# Side-chain changes in a minibinder against a Stachybotrys But2 domain protein

The target is a Stachybotrys protein annotated as containing a ubiquitin 3 binding protein But2 C-terminal domain.

Target sequence: MRLTAIILTLAGSALALPVAEPIEPAFTAVTHSGSGCPQDTSVESIDGGKSYKIHGFSSRAPGPDTTQNCALHLNAGGQSKLQLSLKHATVRAHGYFPSGAGLTYYLTNFWTSQPANTGTTTGTWTNSGGTINGPLVVEIEVPADERVWSKCGETDIMNPNFRVVLQDTGYYGTRNSLVTTETLTYVWREC

Starting binder, 88 residues: MENTATGYYAILEEDEDDDGRKTSKAIQITRIKRNGKVRYYVELYEFYTDDDDDDDFEYYYDYNDITIDLEELKKLVSDDILRKVLSQ

Co-folded model of the target and the binder:
Amino acid sequence: MRLTAIILTLAGSALALPVAEPIEPAFTAVTHSGSGCPQDTSVESIDGGKSYKIHGFSSRAPGPDTTQNCALHLNAGGQSKLQLSLKHATVRAHGYFPSGAGLTYYLTNFWTSQPANTGTTTGTWTNSGGTINGPLVVEIEVPADERVWSKCGETDIMNPNFRVVLQDTGYYGTRNSLVTTETLTYVWREC
Amino acid sequence: MENTATGYYAILEEDEDDDGRKTSKAIQITRIKRNGKVRYYVELYEFYTDDDDDDDFEYYYDYNDITIDLEELKKLVSDDILRKVLSQ
Repeated sequence: MRLTAIILTLAGSALALPVAEPIEPAFTAVTHSGSGCPQDTSVESIDGGKSYKIHGFSSRAPGPDTTQNCALHLNAGGQSKLQLSLKHATVRAHGYFPSGAGLTYYLTNFWTSQPANTGTTTGTWTNSGGTINGPLVVEIEVPADERVWSKCGETDIMNPNFRVVLQDTGYYGTRNSLVTTETLTYVWREC
Repeated sequence: MENTATGYYAILEEDEDDDGRKTSKAIQITRIKRNGKVRYYVELYEFYTDDDDDDDFEYYYDYNDITIDLEELKKLVSDDILRKVLSQ
């Protein structure tokens, strides 16, 4: 028998951590609102509540639909001695952007029990290459100082709202078989 | 303080299968700057379209959701792509 002496790497891990692995949030209900996902359109929860297909999302410029948004309303189960926040959003959709065109995006979030405590992450995306007409991803990292936290241990509704404003000419959203998909990641902290 | 993101998108390969379906491999690189710190997201796409119908997309991601710094980006992309990304 080969004895690989695994000098236990856990000797310095005597910290009384309550969680050995990340706890995934439990979402029990999902509803939606916004010009890009009106109540009569479909929003489909997939991958155990990590991803959402937003079938009706369609922003087009020029025109009246230059700005579109979709707010998800996620009933998130609390965990004892922990607070939850949104860490990152990835939106995958069809994009049409001539060179130099782009969009401004907003990811606004709040907890229903704390509606005055709102965090907003904003950015611009600009096409610096040739004309895009195909799959396009918007990556949104929520910096720590823009995160809004649930109350300690409490079940509550998280309300992430994704909005795009097209800068000039373009399209961003669901087109044909390419359905707008929003994937969310989360972070817990001890309280 | 606002994030600044600049996207670079390029078709890396185009091919045509025996049924006339065009397949494309593309890269998207998103440069995000916040508080003087720069990060890159790199997306690799493989998708196909019918030549006669620009609206009929099917696609696969061969995707790594990688937040990286410039030194890591230099290892992942060709010098030509890197110059184009940095010149914008």

The site is mostly strand. The binder's first strand pairs with the target backbone from Thr122 to Ser128, beside a largely nonpolar stretch from Ile132 to Val137. The target's Arg92, Glu139 and Glu146 add charge.

All structures and outcomes here are computed, not measured in an assay. Each step changes the parent, the best design so far, and is compared with it.

## 1. Q28V/Y63M

Under Q28V/Y63M, predicted affinity for the target goes down. In the parent, Gln28 rests against target Leu136 and hydrogen bonds to the Val137 backbone, while Tyr63 lies against target Arg92. Valine cannot make that side-chain bond, but the variant has no reliable pose, and either change could be responsible. The parent stays.

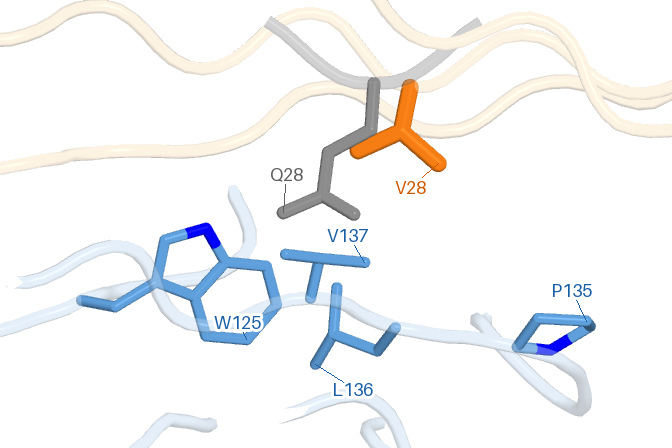
Q28V near target Trp125, Pro135, Leu136 and Val137, with the old side chain gray, the new one orange and target residues blue. These views use one predicted model apiece and draw its polar contacts as dashes; some don't hold up in repeat predictions, and the text doesn't count them.

## 2. E58Q

E58Q leaves predicted binding essentially unchanged. Either residue only grazes target Ser177 from the binder's fourth strand, so the charge probably matters little. The pose shifts, trading Gly7's backbone bonds for contacts from binder Ala5 and Tyr8. The change is dropped.

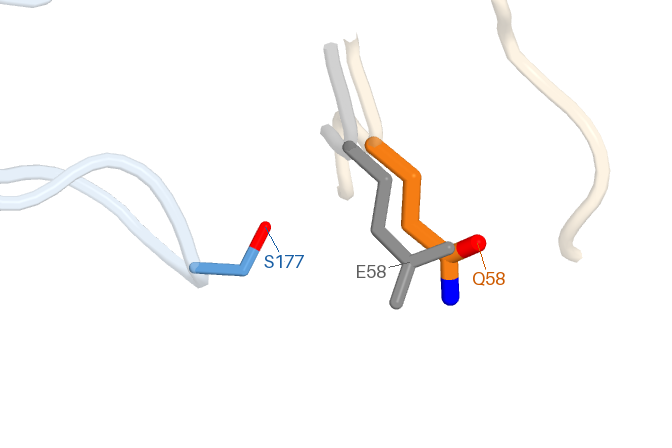
E58Q beside target Ser177.

## 3. N3T/T6V/Y9Q

Scoring N3T/T6V/Y9Q suggests much better binding. All three changes lie in the first strand. Thr3 keeps the backbone pairing with target Thr122 and extends it to Thr124, Val6 settles against Ser128, and Gln9 retains the contact with Ile132. In the shifted pose, binder Ala5 also pairs with Thr126 and meets Trp125.

Threonine and valine both favor strands, which may explain the fuller pairing, though no change is tested alone. This design becomes the parent.

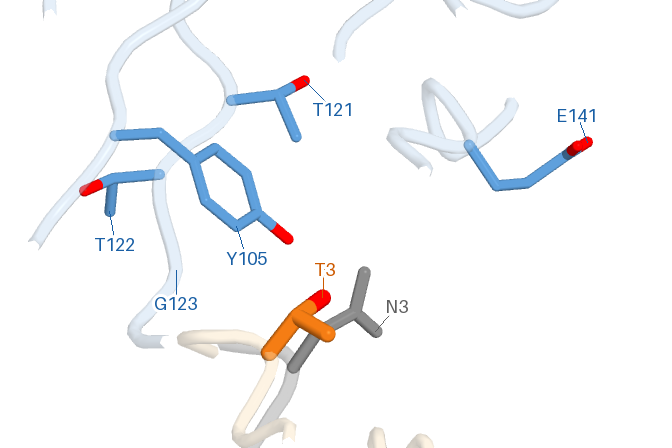
N3T near target Tyr105, Thr122 and Gly123.

## 4. Y59M

Under Y59M, modelled affinity goes up. Tyr59, in the fourth strand, lies against target Pro135 and Leu178, whereas the flexible methionine only brushes Ser177 and Leu178. The contacts do not explain the gain. Met59 is carried forward.

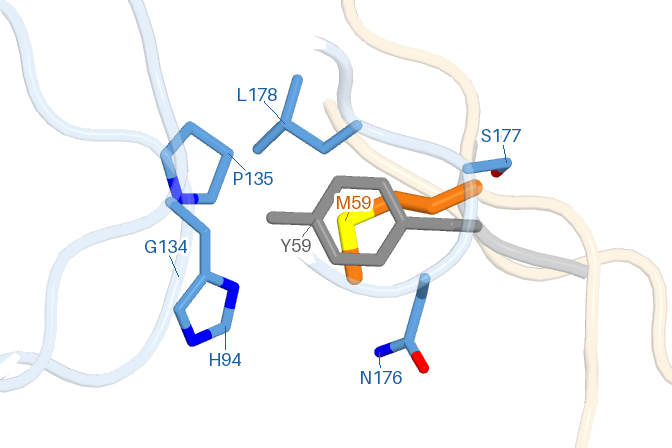
Y59M near target Pro135, Ser177 and Leu178.

## 5. R34E

R34E greatly weakens predicted binding. Arg34, in the second strand, leans on target Pro143 and forms a salt bridge with Glu146. Glutamate removes that bridge and would put like charges together, a likely reason the model finds no dependable pose. Arg34 is retained.

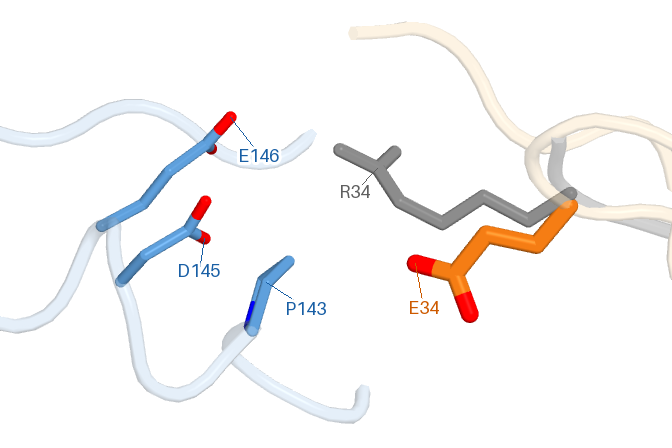
R34E near target Pro143, Asp145 and Glu146.

## 6. V6I/R34K/E43D

Scoring V6I/R34K/E43D suggests much poorer binding, and the pose becomes uncertain. In the parent, Val6 touches target Ser128, Arg34 pairs with Glu146, and Glu43 bridges to Arg92 while contacting Val137. Lysine and aspartate keep the charges but have less reach, and isoleucine adds bulk. Any of these could be the cause, and none is kept.

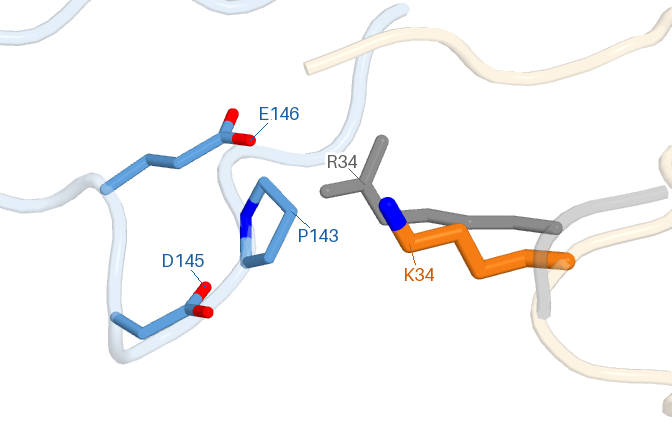
R34K near target Pro143, Asp145 and Glu146, with the variant laid onto the parent's pose.

## 7. F57Y/Y63N

Under F57Y/Y63N, predicted affinity falls sharply. Both positions are in loops. Tyr57 reaches target His94 and Asn133, where phenylalanine only skimmed Asn176 and Ser177. Asn63, however, loses the tyrosine's hydrogen bond and packing with target Arg92, and binder Tyr8, Tyr41 and Glu43 also lose contacts. These losses may outweigh the gain. The parent stays.

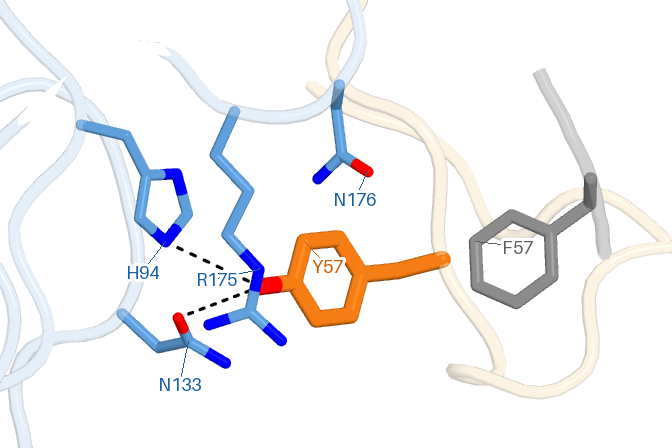
F57Y near target His94, Asn133 and Asn176, with the parent laid onto the new pose.

## 8. A5H/Y41Q

A5H/Y41Q strengthens predicted binding. His5 preserves the first strand's backbone pairing, and its ring hydrogen bonds to target Tyr105 and nestles against Tyr105, Thr124 and Trp125. In the third strand, Gln41 exchanges the tyrosine's hydrogen bond to target Arg92 for one to Glu139.

The pose shifts, and binder Glu43 loses its salt bridge to Arg92. Histidine plausibly fills space that alanine leaves empty, but the credit belongs to the pair. Both changes are carried forward.

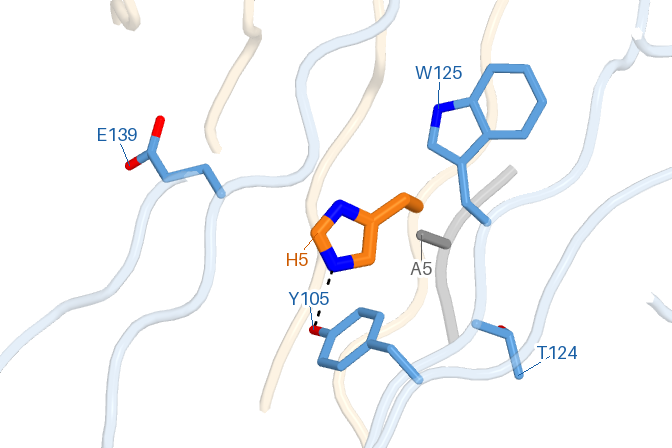
A5H near target Tyr105, Thr124, Trp125 and Glu139.

## 9. E2L/I32Y

Scoring E2L/I32Y suggests far poorer binding. Glu2, just before the first strand, contacts target Thr122, and Ile32 in the second strand is marginally in touch with Glu139. Neither replacement makes a lasting contact. The binder moves, breaking the salt bridges from its Arg34 to Glu146 and its Arg39 to Glu139, which probably contributes to the drop. Both changes are discarded.

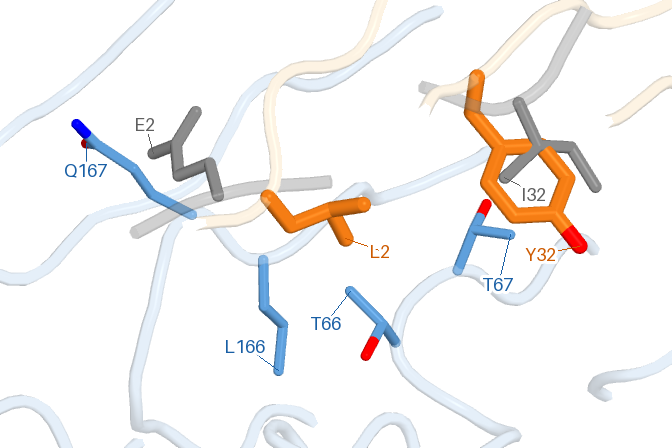
E2L/I32Y with target Thr66, Thr67, Leu166 and Gln167, the parent laid onto the new pose.

## 10. G7S/V42Y

Under G7S/V42Y, computed affinity drops steeply and no credible pose emerges. Gly7 bonds through its backbone to target Thr126 and Ser128, where even a small side chain might crowd the pairing. Val42 has no persistent target contact, but tyrosine there could disturb the binder's own fold. The parent is retained.

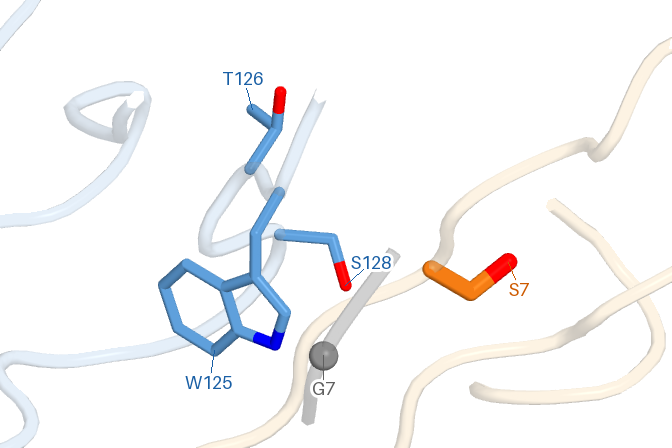
G7S near target Trp125, Thr126 and Ser128, with the variant laid onto the parent's pose.

## 11. Q28W/M59K/N64W

Q28W/M59K/N64W severely weakens predicted binding. In the parent, Gln28 sits against target Ile132 and Met59 against Gly134, while loop residue Asn64 hardly reaches the target. Two bulky rings, or a charge beside the nonpolar stretch, may be hard to accommodate, but no trustworthy pose is available to tell. None of the changes is kept.

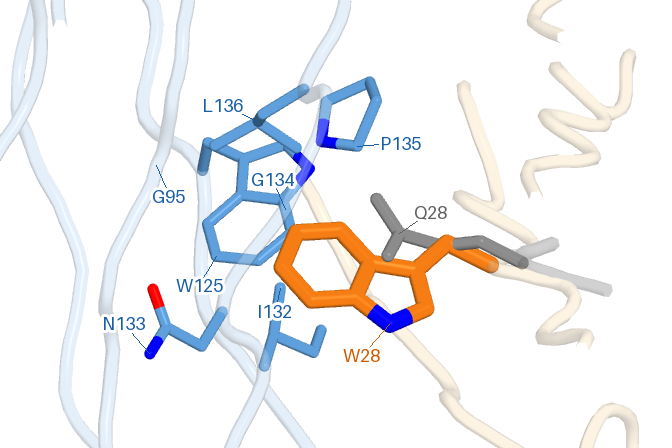
Q28W near target Trp125, Ile132, Pro135 and Leu136, with the variant laid onto the parent's pose.

## 12. T3M/H5M

Scoring T3M/H5M suggests much poorer binding, with the binder's placement left in doubt. Thr3 and His5 pair with the target backbone from Thr122 to Thr126. Methionine lacks both threonine's strand-favoring branch and the ring that bonds to target Tyr105, so either change could loosen this edge. The parent stays.

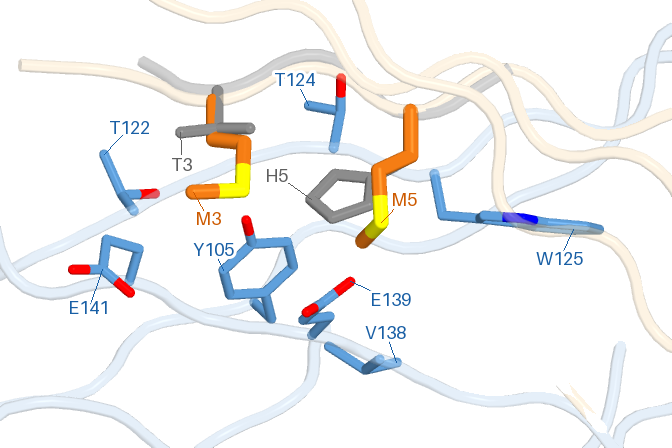
T3M/H5M near target Tyr105, Thr122, Thr124 and Trp125.

## 13. E43M/Y63N

Under E43M/Y63N, predicted affinity goes up. Met43, in the third strand, gives up glutamate's hydrogen bond to the target's Val137 backbone but covers Pro135 as well as Leu136 and Val137. Binder Gln41 now bonds to that backbone instead. Asn63 contacts target Arg92, whereas the tyrosine lay on Pro135.

A nonpolar side chain plausibly suits this patch better than a charged one. Y63N also appears in the much poorer variant of step 7, so its effect either depends on context or is outweighed by its partner. This design becomes the parent.

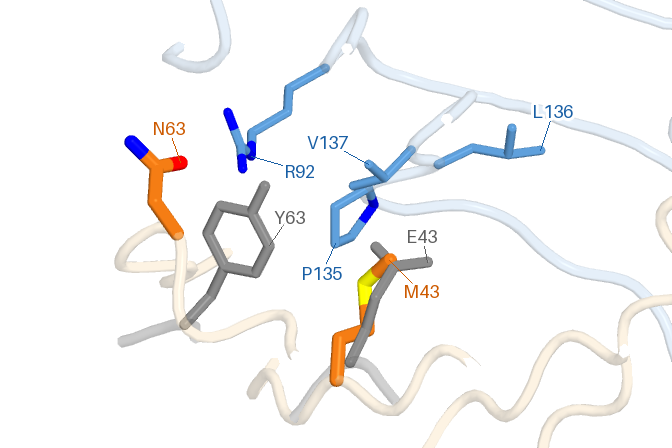
E43M/Y63N near target Arg92, Pro135, Leu136 and Val137.

## 14. Y8R/Q28E

Y8R/Q28E strongly weakens predicted binding and leaves the pose unresolved. Tyr8, in the first strand, rests on target Gly129, while Gln28 contacts Ile132 and hydrogen bonds to the Pro135 backbone. Glutamate cannot donate that bond, and both changes bring charge to an uncharged surface, which may explain the loss. Neither is kept.

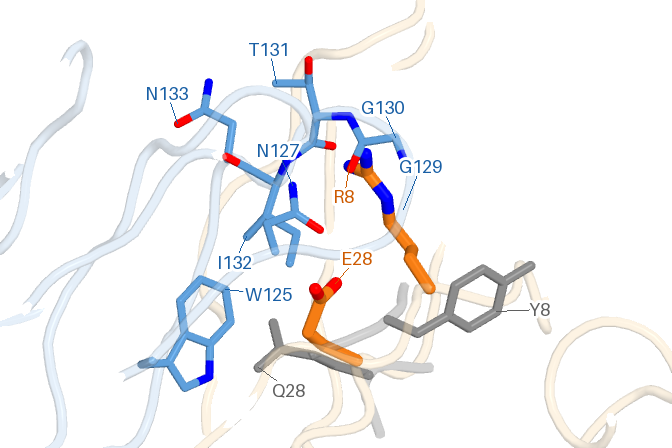
Y8R/Q28E near target Trp125, Gly129 and Ile132, with the variant laid onto the parent's pose.

## 15. Q28L/D55E

Scoring Q28L/D55E suggests roughly unchanged binding. Leu28 trades glutamine's contacts with target Ile132 and Pro135 for packing on Trp125. Loop residue Asp55 only grazes target Arg175, and glutamate makes no stable contact. Binder His5 loses its bond to Tyr105 but gains backbone partners at Thr124 and Glu139. These exchanges appear to balance, and the parent stays.

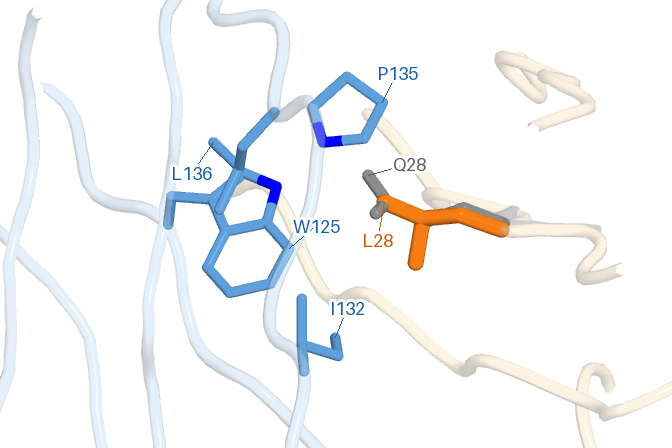
Q28L near target Trp125, Ile132, Pro135 and Leu136.

## Final design and what the target favors

The best design comes from step 13 and carries N3T/A5H/T6V/Y9Q/Y41Q/E43M/Y59M/Y63N. Its modelled interface is confident, and it is predicted to bind far better than the starting binder.

Final sequence: METTHVGYQAILEEDEDDDGRKTSKAIQITRIKRNGKVRYQVMLYEFYTDDDDDDDFEMYYDNNDITIDLEELKKLVSDDILRKVLSQ

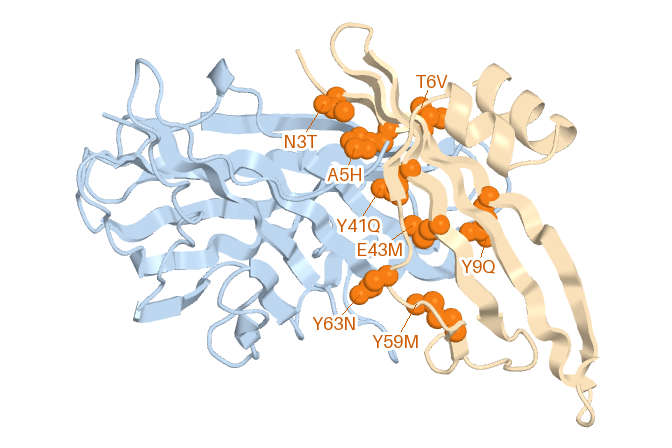
The whole final complex, with the target pale blue, the binder pale orange and side chains that differ from the start as orange spheres.

The predictions favor a binder strand paired with target Thr122 to Ser128, with threonine at binder position 3, glycine at 7 and histidine at 5 against target Tyr105 and Trp125. Over target Gly134 to Val137, they favor methionine at binder positions 43 and 59, alongside Tyr45. Position 28 accepts glutamine or leucine, while variants with valine, tryptophan or glutamate there fare worse.

Charged partners complete the modelled interface: binder Arg34 meets target Glu146, Arg39 meets Glu139, and Asp65 meets Arg92. The predictions argue most directly against an acid at position 34, and more tentatively against crowding the paired strand or adding charge beside the nonpolar stretch. Only positions 34, 58 and 59 are changed singly, so the other preferences are inferred from contacts and combined changes.